A histidine stood out on this face of a Streptomyces GlcG/HbpS family heme-binding protein. Set in a helix among small nonpolar residues, it offered both a ring to pack against and a hydrogen-bonding partner.

Target sequence: MSVSVTLDRAQAVIEKARAHAVAMGIAMNIAVVDGGGHLVAFARMDGSILGSIEIALTKAKTSVLFNGPSENLWEFCKPGGPAPATEYTNGGLIPYAGGLPLHDNSGTLIGAIGVSGGMPVQDGEVARIALGKEAR

Starting minibinder, 85 residues: DEELSDEELKELARLLSEAGEKYGMKFVLAKLSSGTYYLAFSYKDENGETDYVGLDADAEQLKNFDPSDEEDIKNFAEEAKEEYQ

Computed backbone of the complex, before any changes:
Amino acid sequence: MSVSVTLDRAQAVIEKARAHAVAMGIAMNIAVVDGGGHLVAFARMDGSILGSIEIALTKAKTSVLFNGPSENLWEFCKPGGPAPATEYTNGGLIPYAGGLPLHDNSGTLIGAIGVSGGMPVQDGEVARIALGKEAR
Amino acid sequence: DEELSDEELKELARLLSEAGEKYGMKFVLAKLSSGTYYLAFSYKDENGETDYVGLDADAEQLKNFDPSDEEDIKNFAEEAKEEYQ
């Protein structure tokens, strides 16, 4: 079995993300997926925008599938970029901030977080805080 | 090993709520499954701008934190900024 994020780890990540989002005053959706992009844990904050549910999930999927921040995909699929329409593959991808890969202490990709509910930069801040420096 | 008791958590939450009303701040305390805590809050910096900070803390750090003491709030916020820069 390949290494994958545990439920306990995913819940801890979500707890921290939620606490920071509350301090910012923004209701968000927070998803953690495993190394294969399958859902491990999810929190929908009260009052969050329902459309952000799928966006948070898709940001996490994007991040784990490309082993990088979801926003990195934009340079490839933007108008004039080398990989047009990439964001329509894999059942849909999100090429803006809020998704970050999660690595273990050895640097192995074990999952990803996806955050949505504010502006992309705010979503990205929550994701960065939730993972901390060591896990990104 | 060390953690805040249920009573200590309730008292800290009460003090954080009081500080929030007094200083116009929003405090959030979360117990993490790792056995540590995350304390996050909004506050006005020296220039009057709202900033959002948070810091991982253990039980000892929280027992020594006094939310009614504005200097403790400042010092905690400065530590959080250094930690997450």

Every structure and binding effect described here was computed rather than measured.

At the start, the binder's strands lay across that helix. Binder Y38 hydrogen-bonded to the histidine, H20, binder V28 covered target A19 and V22, and binder D56 formed a salt bridge with target K16. The binder's C-terminal end reached target I129 and K133. All substitutions were made in the binder, each on the best design so far, called the template.

## Variant 1: V53L

V53, in strand 3, only grazed target H20. Think of V53L as a large predicted upgrade to binding. The leucine made no stable target contact, but the binder shifted. Its D51 gained a salt bridge to target R128, while its Y52 and Y84 met target H20 and K133, respectively. The benefit was therefore probably indirect. This variant became the template.

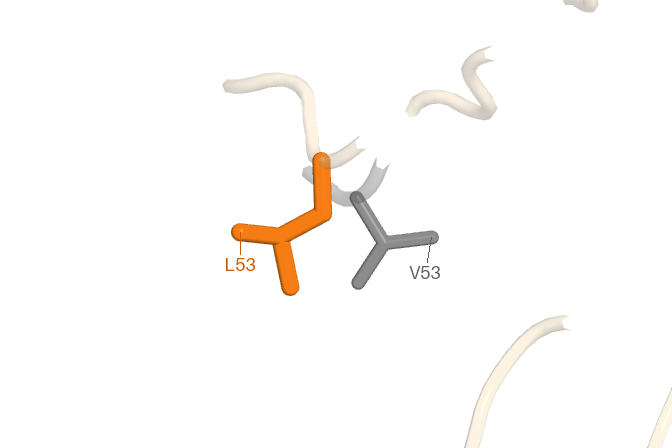
V53L, with the old binder laid onto the new pose, the old side chain gray and the new one orange; target residues, blue in close-ups, are too distant to appear here. Here and below, any dashes link polar atoms that lie close in one sampled model; the description keeps to bonds found in a majority of the models.

## Variant 2: Y84Q

Y84, in helix 3, rested against target G132 and K133 and made a backbone hydrogen bond to R136. The predicted change in binding for Y84Q was a decrease. Glutamine merely brushed R136, and binder L32 lost target K16. In this template, the broad aromatic ring may have helped seat the helix end.

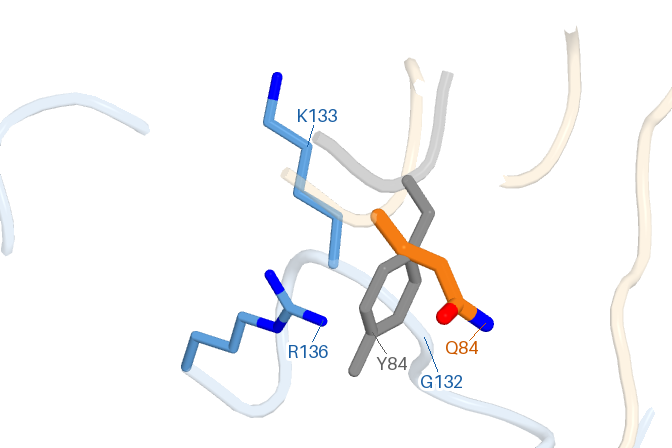
Y84Q beside target G132, K133 and R136.

## Variant 3: E83A

E83, in helix 3, lightly touched target K133. Incorporating E83A was predicted to reduce affinity sharply. Alanine held no lasting contact, and the binder moved, bringing its L32 onto target E15 and its Y38 onto target I129. The acid may have supplied a useful attraction to the lysine, although so faint a contact hardly explained the size of the loss.

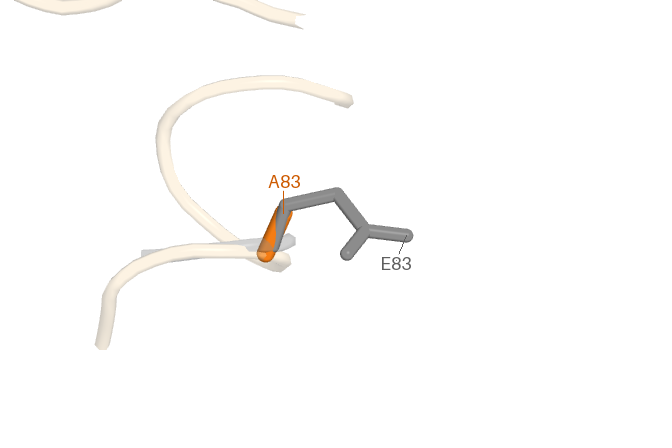
E83A, with the old binder laid onto the new pose and no target residue near enough to draw.

## Variant 4: A30V

A30, in strand 1, just reached target A19. Modelling placed A30V far below the template. Valine packed against A19, but the pose shifted. Despite new packing elsewhere, binder V28, D51 and Y52 lost target H20, R128 and I129, respectively. The added bulk seemed to disturb the fit of this particular template.

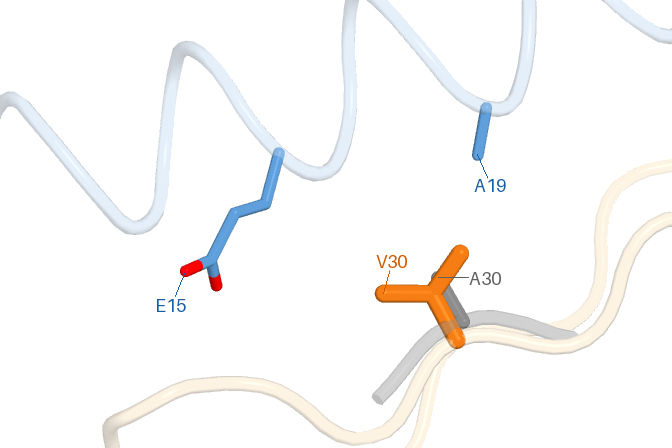
A30V beside target E15 and A19.

## Variant 5: A30Y

The same alanine at the edge of target A19 was replaced by tyrosine. Think of A30Y as a predicted downgrade to binding. The ring lay against target A19, H20 and A23 and hydrogen-bonded to H20, but in a different pose. Making room for it probably cost more than those contacts returned.

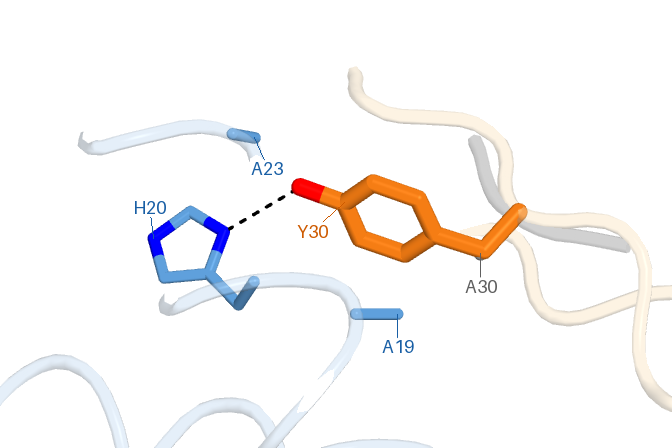
A30Y beside target A19, H20 and A23, with the old binder laid onto the new pose.

## Variant 6: V28D

V28, in strand 1, covered target A19 and H20. The computed effect of V28D was a large decrease in binding. Aspartate sat against target V22 in a shifted pose, and the salt bridge to target R128 disappeared. Taking a charged group out of water is costly, and this nonpolar patch likely offered no compensation.

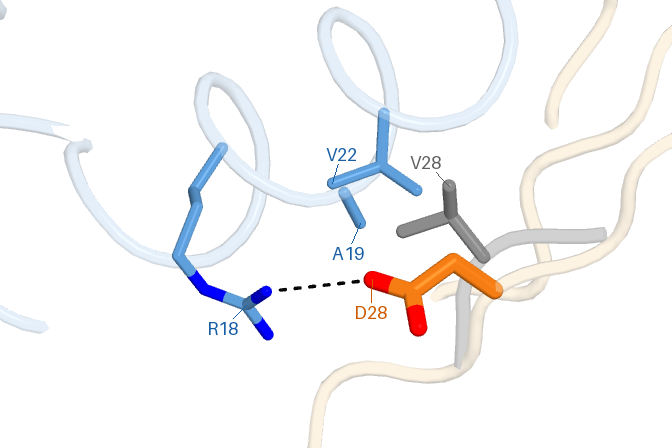
V28D beside target R18, A19 and V22, with the old binder laid onto the new pose.

## Variant 7: L32A

L32, in strand 1, leaned on target K16. Incorporating L32A was expected to reduce affinity greatly. No reliable pose emerged. Lysine has a long hydrocarbon stem beneath its charge, and alanine was plausibly too short to cover it.

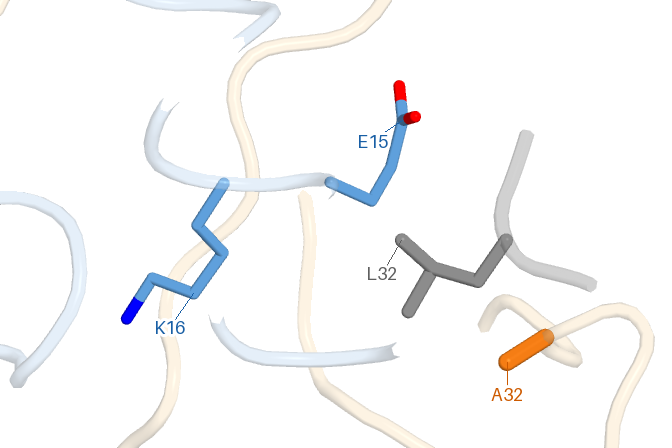
L32A beside target E15 and K16.

## Variant 8: V28A

The valine over target A19 and H20 was trimmed to alanine. The prediction put V28A below the template. Alanine contacted target A19, V22 and A23, but binder D51, Y52 and Y84 lost target R128, H20 and K133, respectively. Together with V28D, this suggested that position 28 needed some nonpolar bulk and tolerated shrinking better than charge.

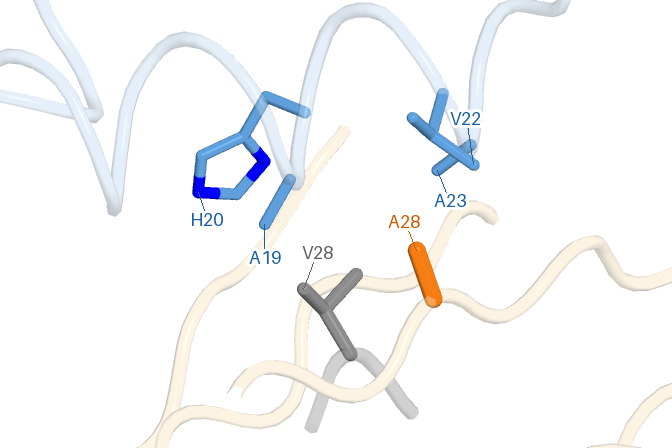
V28A beside target A19, H20, V22 and A23.

## Variant 9: Y38I, D56T, Y84P and Q85R

In the strands, Y38 had contacted target K16 and H20, and D56 had paired with K16. At the chain's end, Y84 and Q85 had made backbone hydrogen bonds to target R136. Think of this set as a major predicted downgrade to binding. The binder could not be placed with confidence. Losing the salt bridge, removing aromatic rings or putting proline in a helix could each have contributed.

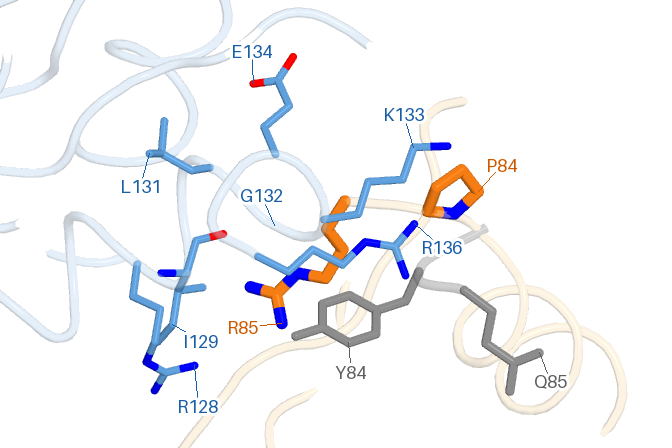
Q85R and Y84P near target residues including G132, K133 and R136, with the variant laid onto the earlier pose.

## Variant 10: L32A, S33T, D51E and E83L

L32 had packed against target K16, and loop residue S33 had hydrogen-bonded to target E15. D51, in strand 3, had paired with target R128, while E83 had skimmed target K133. The predicted change in binding was a steep decrease, and the pose was uncertain. L32A had been damaging alone and may have sufficed here, so the other substitutions could not be judged.

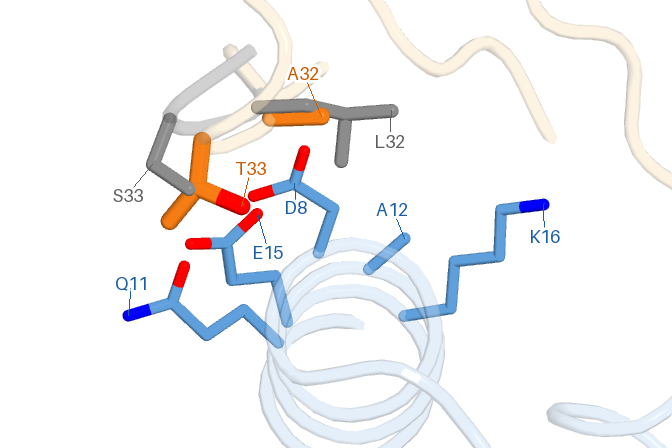
S33T and L32A near target residues including E15 and K16, with the variant laid onto the earlier pose.

## Variant 11: Y38F

Y38, in strand 2, lay against target K16 and H20 and hydrogen-bonded to the histidine. Incorporating Y38F was predicted to weaken affinity severely. No dependable pose remained. Because phenylalanine keeps the ring and lacks only the hydroxyl, the bond to H20 was probably an anchor.

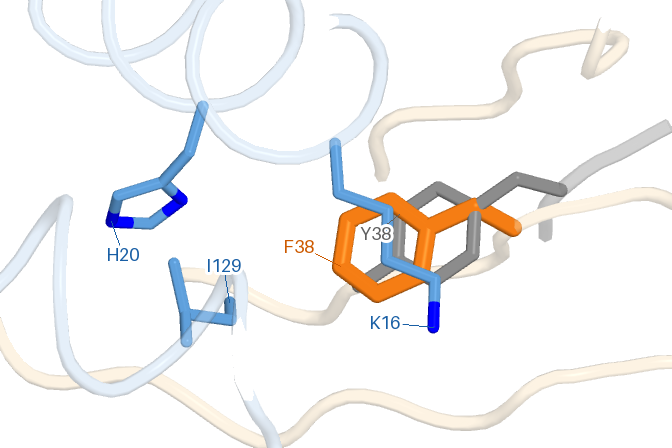
Y38F beside target K16, H20 and I129.

## Variant 12: Q85W

The terminal Q85 made a backbone hydrogen bond to target R136. Modelling ranked Q85W far below the template. In a shifted pose, tryptophan only brushed target E125, R128, I129 and K133, and binder Y84 lost its packing with K133. The large ring apparently found no pocket to make up for the lost bond.

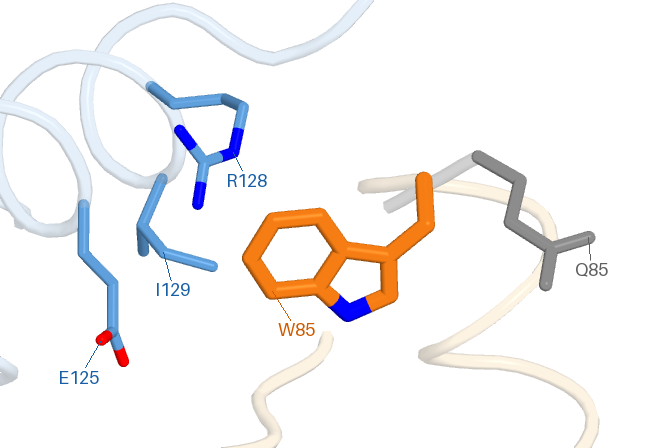
Q85W beside target E125, R128 and I129, with the old binder laid onto the new pose.

## Variant 13: V28L, L32P, A40S and Y84F

V28 had covered target A19 and H20, L32 target K16, and Y84 target G132 and K133. A40, in strand 2, had grazed H20. Think of the combination as a large downgrade to predicted binding. No trustworthy pose was found. Proline disrupts the backbone hydrogen bonding of a strand, which made L32P a suspect, though it was not tested alone.

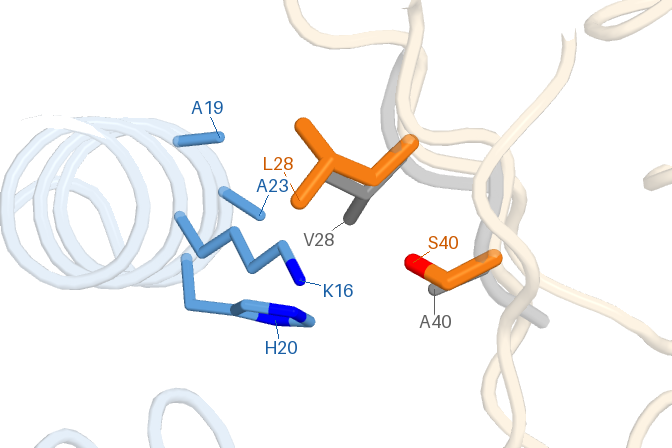
V28L and A40S beside target K16, A19, H20 and A23, with the variant laid onto the earlier pose.

## Variant 14: V28A, A40Q, D51S and Q85S

V28 and A40 had faced target H20, while D51 and Q85 had bonded to target R128 and R136, respectively. The computed change in binding was a large decrease, with no well-defined pose. Beyond the cost already seen for V28A, glutamine may have crowded the histidine, and serine could not preserve the salt bridge.

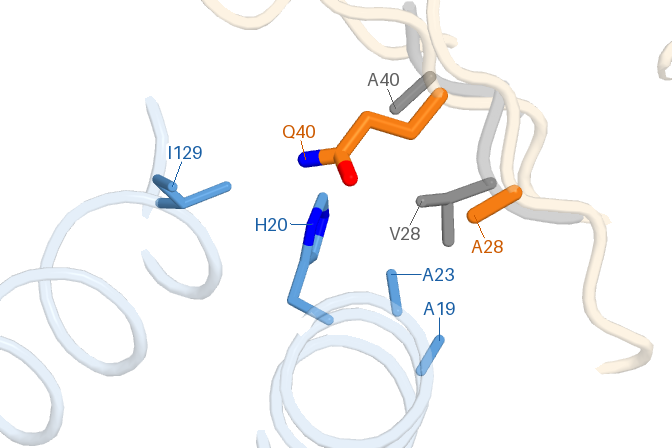
V28A and A40Q beside target A19, H20, A23 and I129, with the variant laid onto the earlier pose.

## Variant 15: A30V, S42A, E49N and Y84Q

A30 had just reached target A19, and Y84 had engaged target G132, K133 and R136. S42 in strand 2 and E49 in strand 3 had no consistent target contact. Incorporating all four substitutions was predicted to boost affinity, and this variant became the template.

The new contacts were faint: V30 with target A19, A42 with target A23, and Q84 with target I129, K133 and R136. N49 made no stable contact. Binder K26 and V28 gained packing on A23, and V28 also on target V22, while the R128 salt bridge and some H20 packing were lost. A30V and Y84Q had each hurt alone, so context mattered. The sheet perhaps settled better on the nonpolar patch, but no single substitution could be credited.

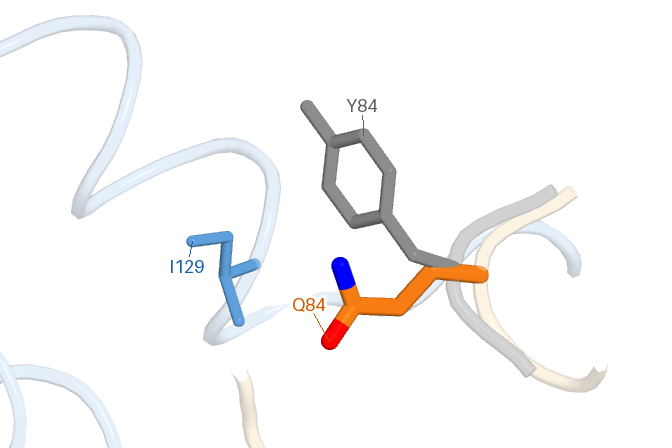
Y84Q beside target I129, with the old binder laid onto the new pose.

## Variant 16: A40I, F41Y, L53P and E83H

In the new template, A40 packed against target A19 and H20. Its strand neighbor F41 grazed target A23, L53 skimmed target H20 and I129, and E83 brushed target K133. The prediction placed this set far below the template, with no credible pose. Isoleucine may have overfilled a tight space, or proline may have distorted strand 3.

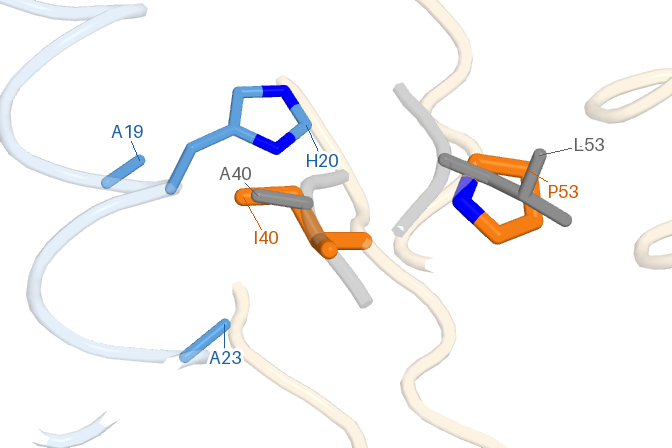
A40I and L53P beside target A19, H20 and A23.

## What the target favored

Variant 15 was the best design overall, carrying A30V, S42A, E49N, V53L and Y84Q. Its predicted binding was far better than that of the start, and its interface was modelled with confidence.

Final sequence: DEELSDEELKELARLLSEAGEKYGMKFVLVKLSSGTYYLAFAYKDENGNTDYLGLDADAEQLKNFDPSDEEDIKNFAEEAKEEQQ

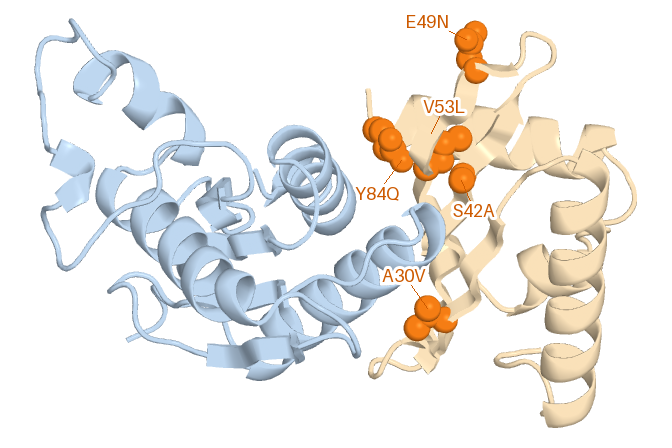
The final complex, with the target pale blue, the binder pale orange and side chains that differ from the start as orange spheres.

The predictions favored a sheet laid across the target's H20 helix. At binder position 38 they called for tyrosine, with its hydroxyl bonded to H20, and at 32 for leucine's nonpolar reach to target K16. Binder D56 paired with K16 and binder S33 bonded to target E15, although neither was tested alone.

Over the target's A19, V22 and A23 patch, the best design used compact nonpolar side chains, chiefly valine at 28 and alanine at 40. Binder K26 and Y52 extended the packing along target A23, M24 and E125, and binder Q85 made a backbone hydrogen bond to target K133. Leucine at 53 and glutamate at 83 were preferred despite little direct contact.

The predictions disfavored removing the Y38 hydroxyl, trimming 28, 32 or 83 to alanine, placing an acid at 28, and adding large rings at 30 or 85. Prolines in strands or helices appeared only in combinations that fared poorly.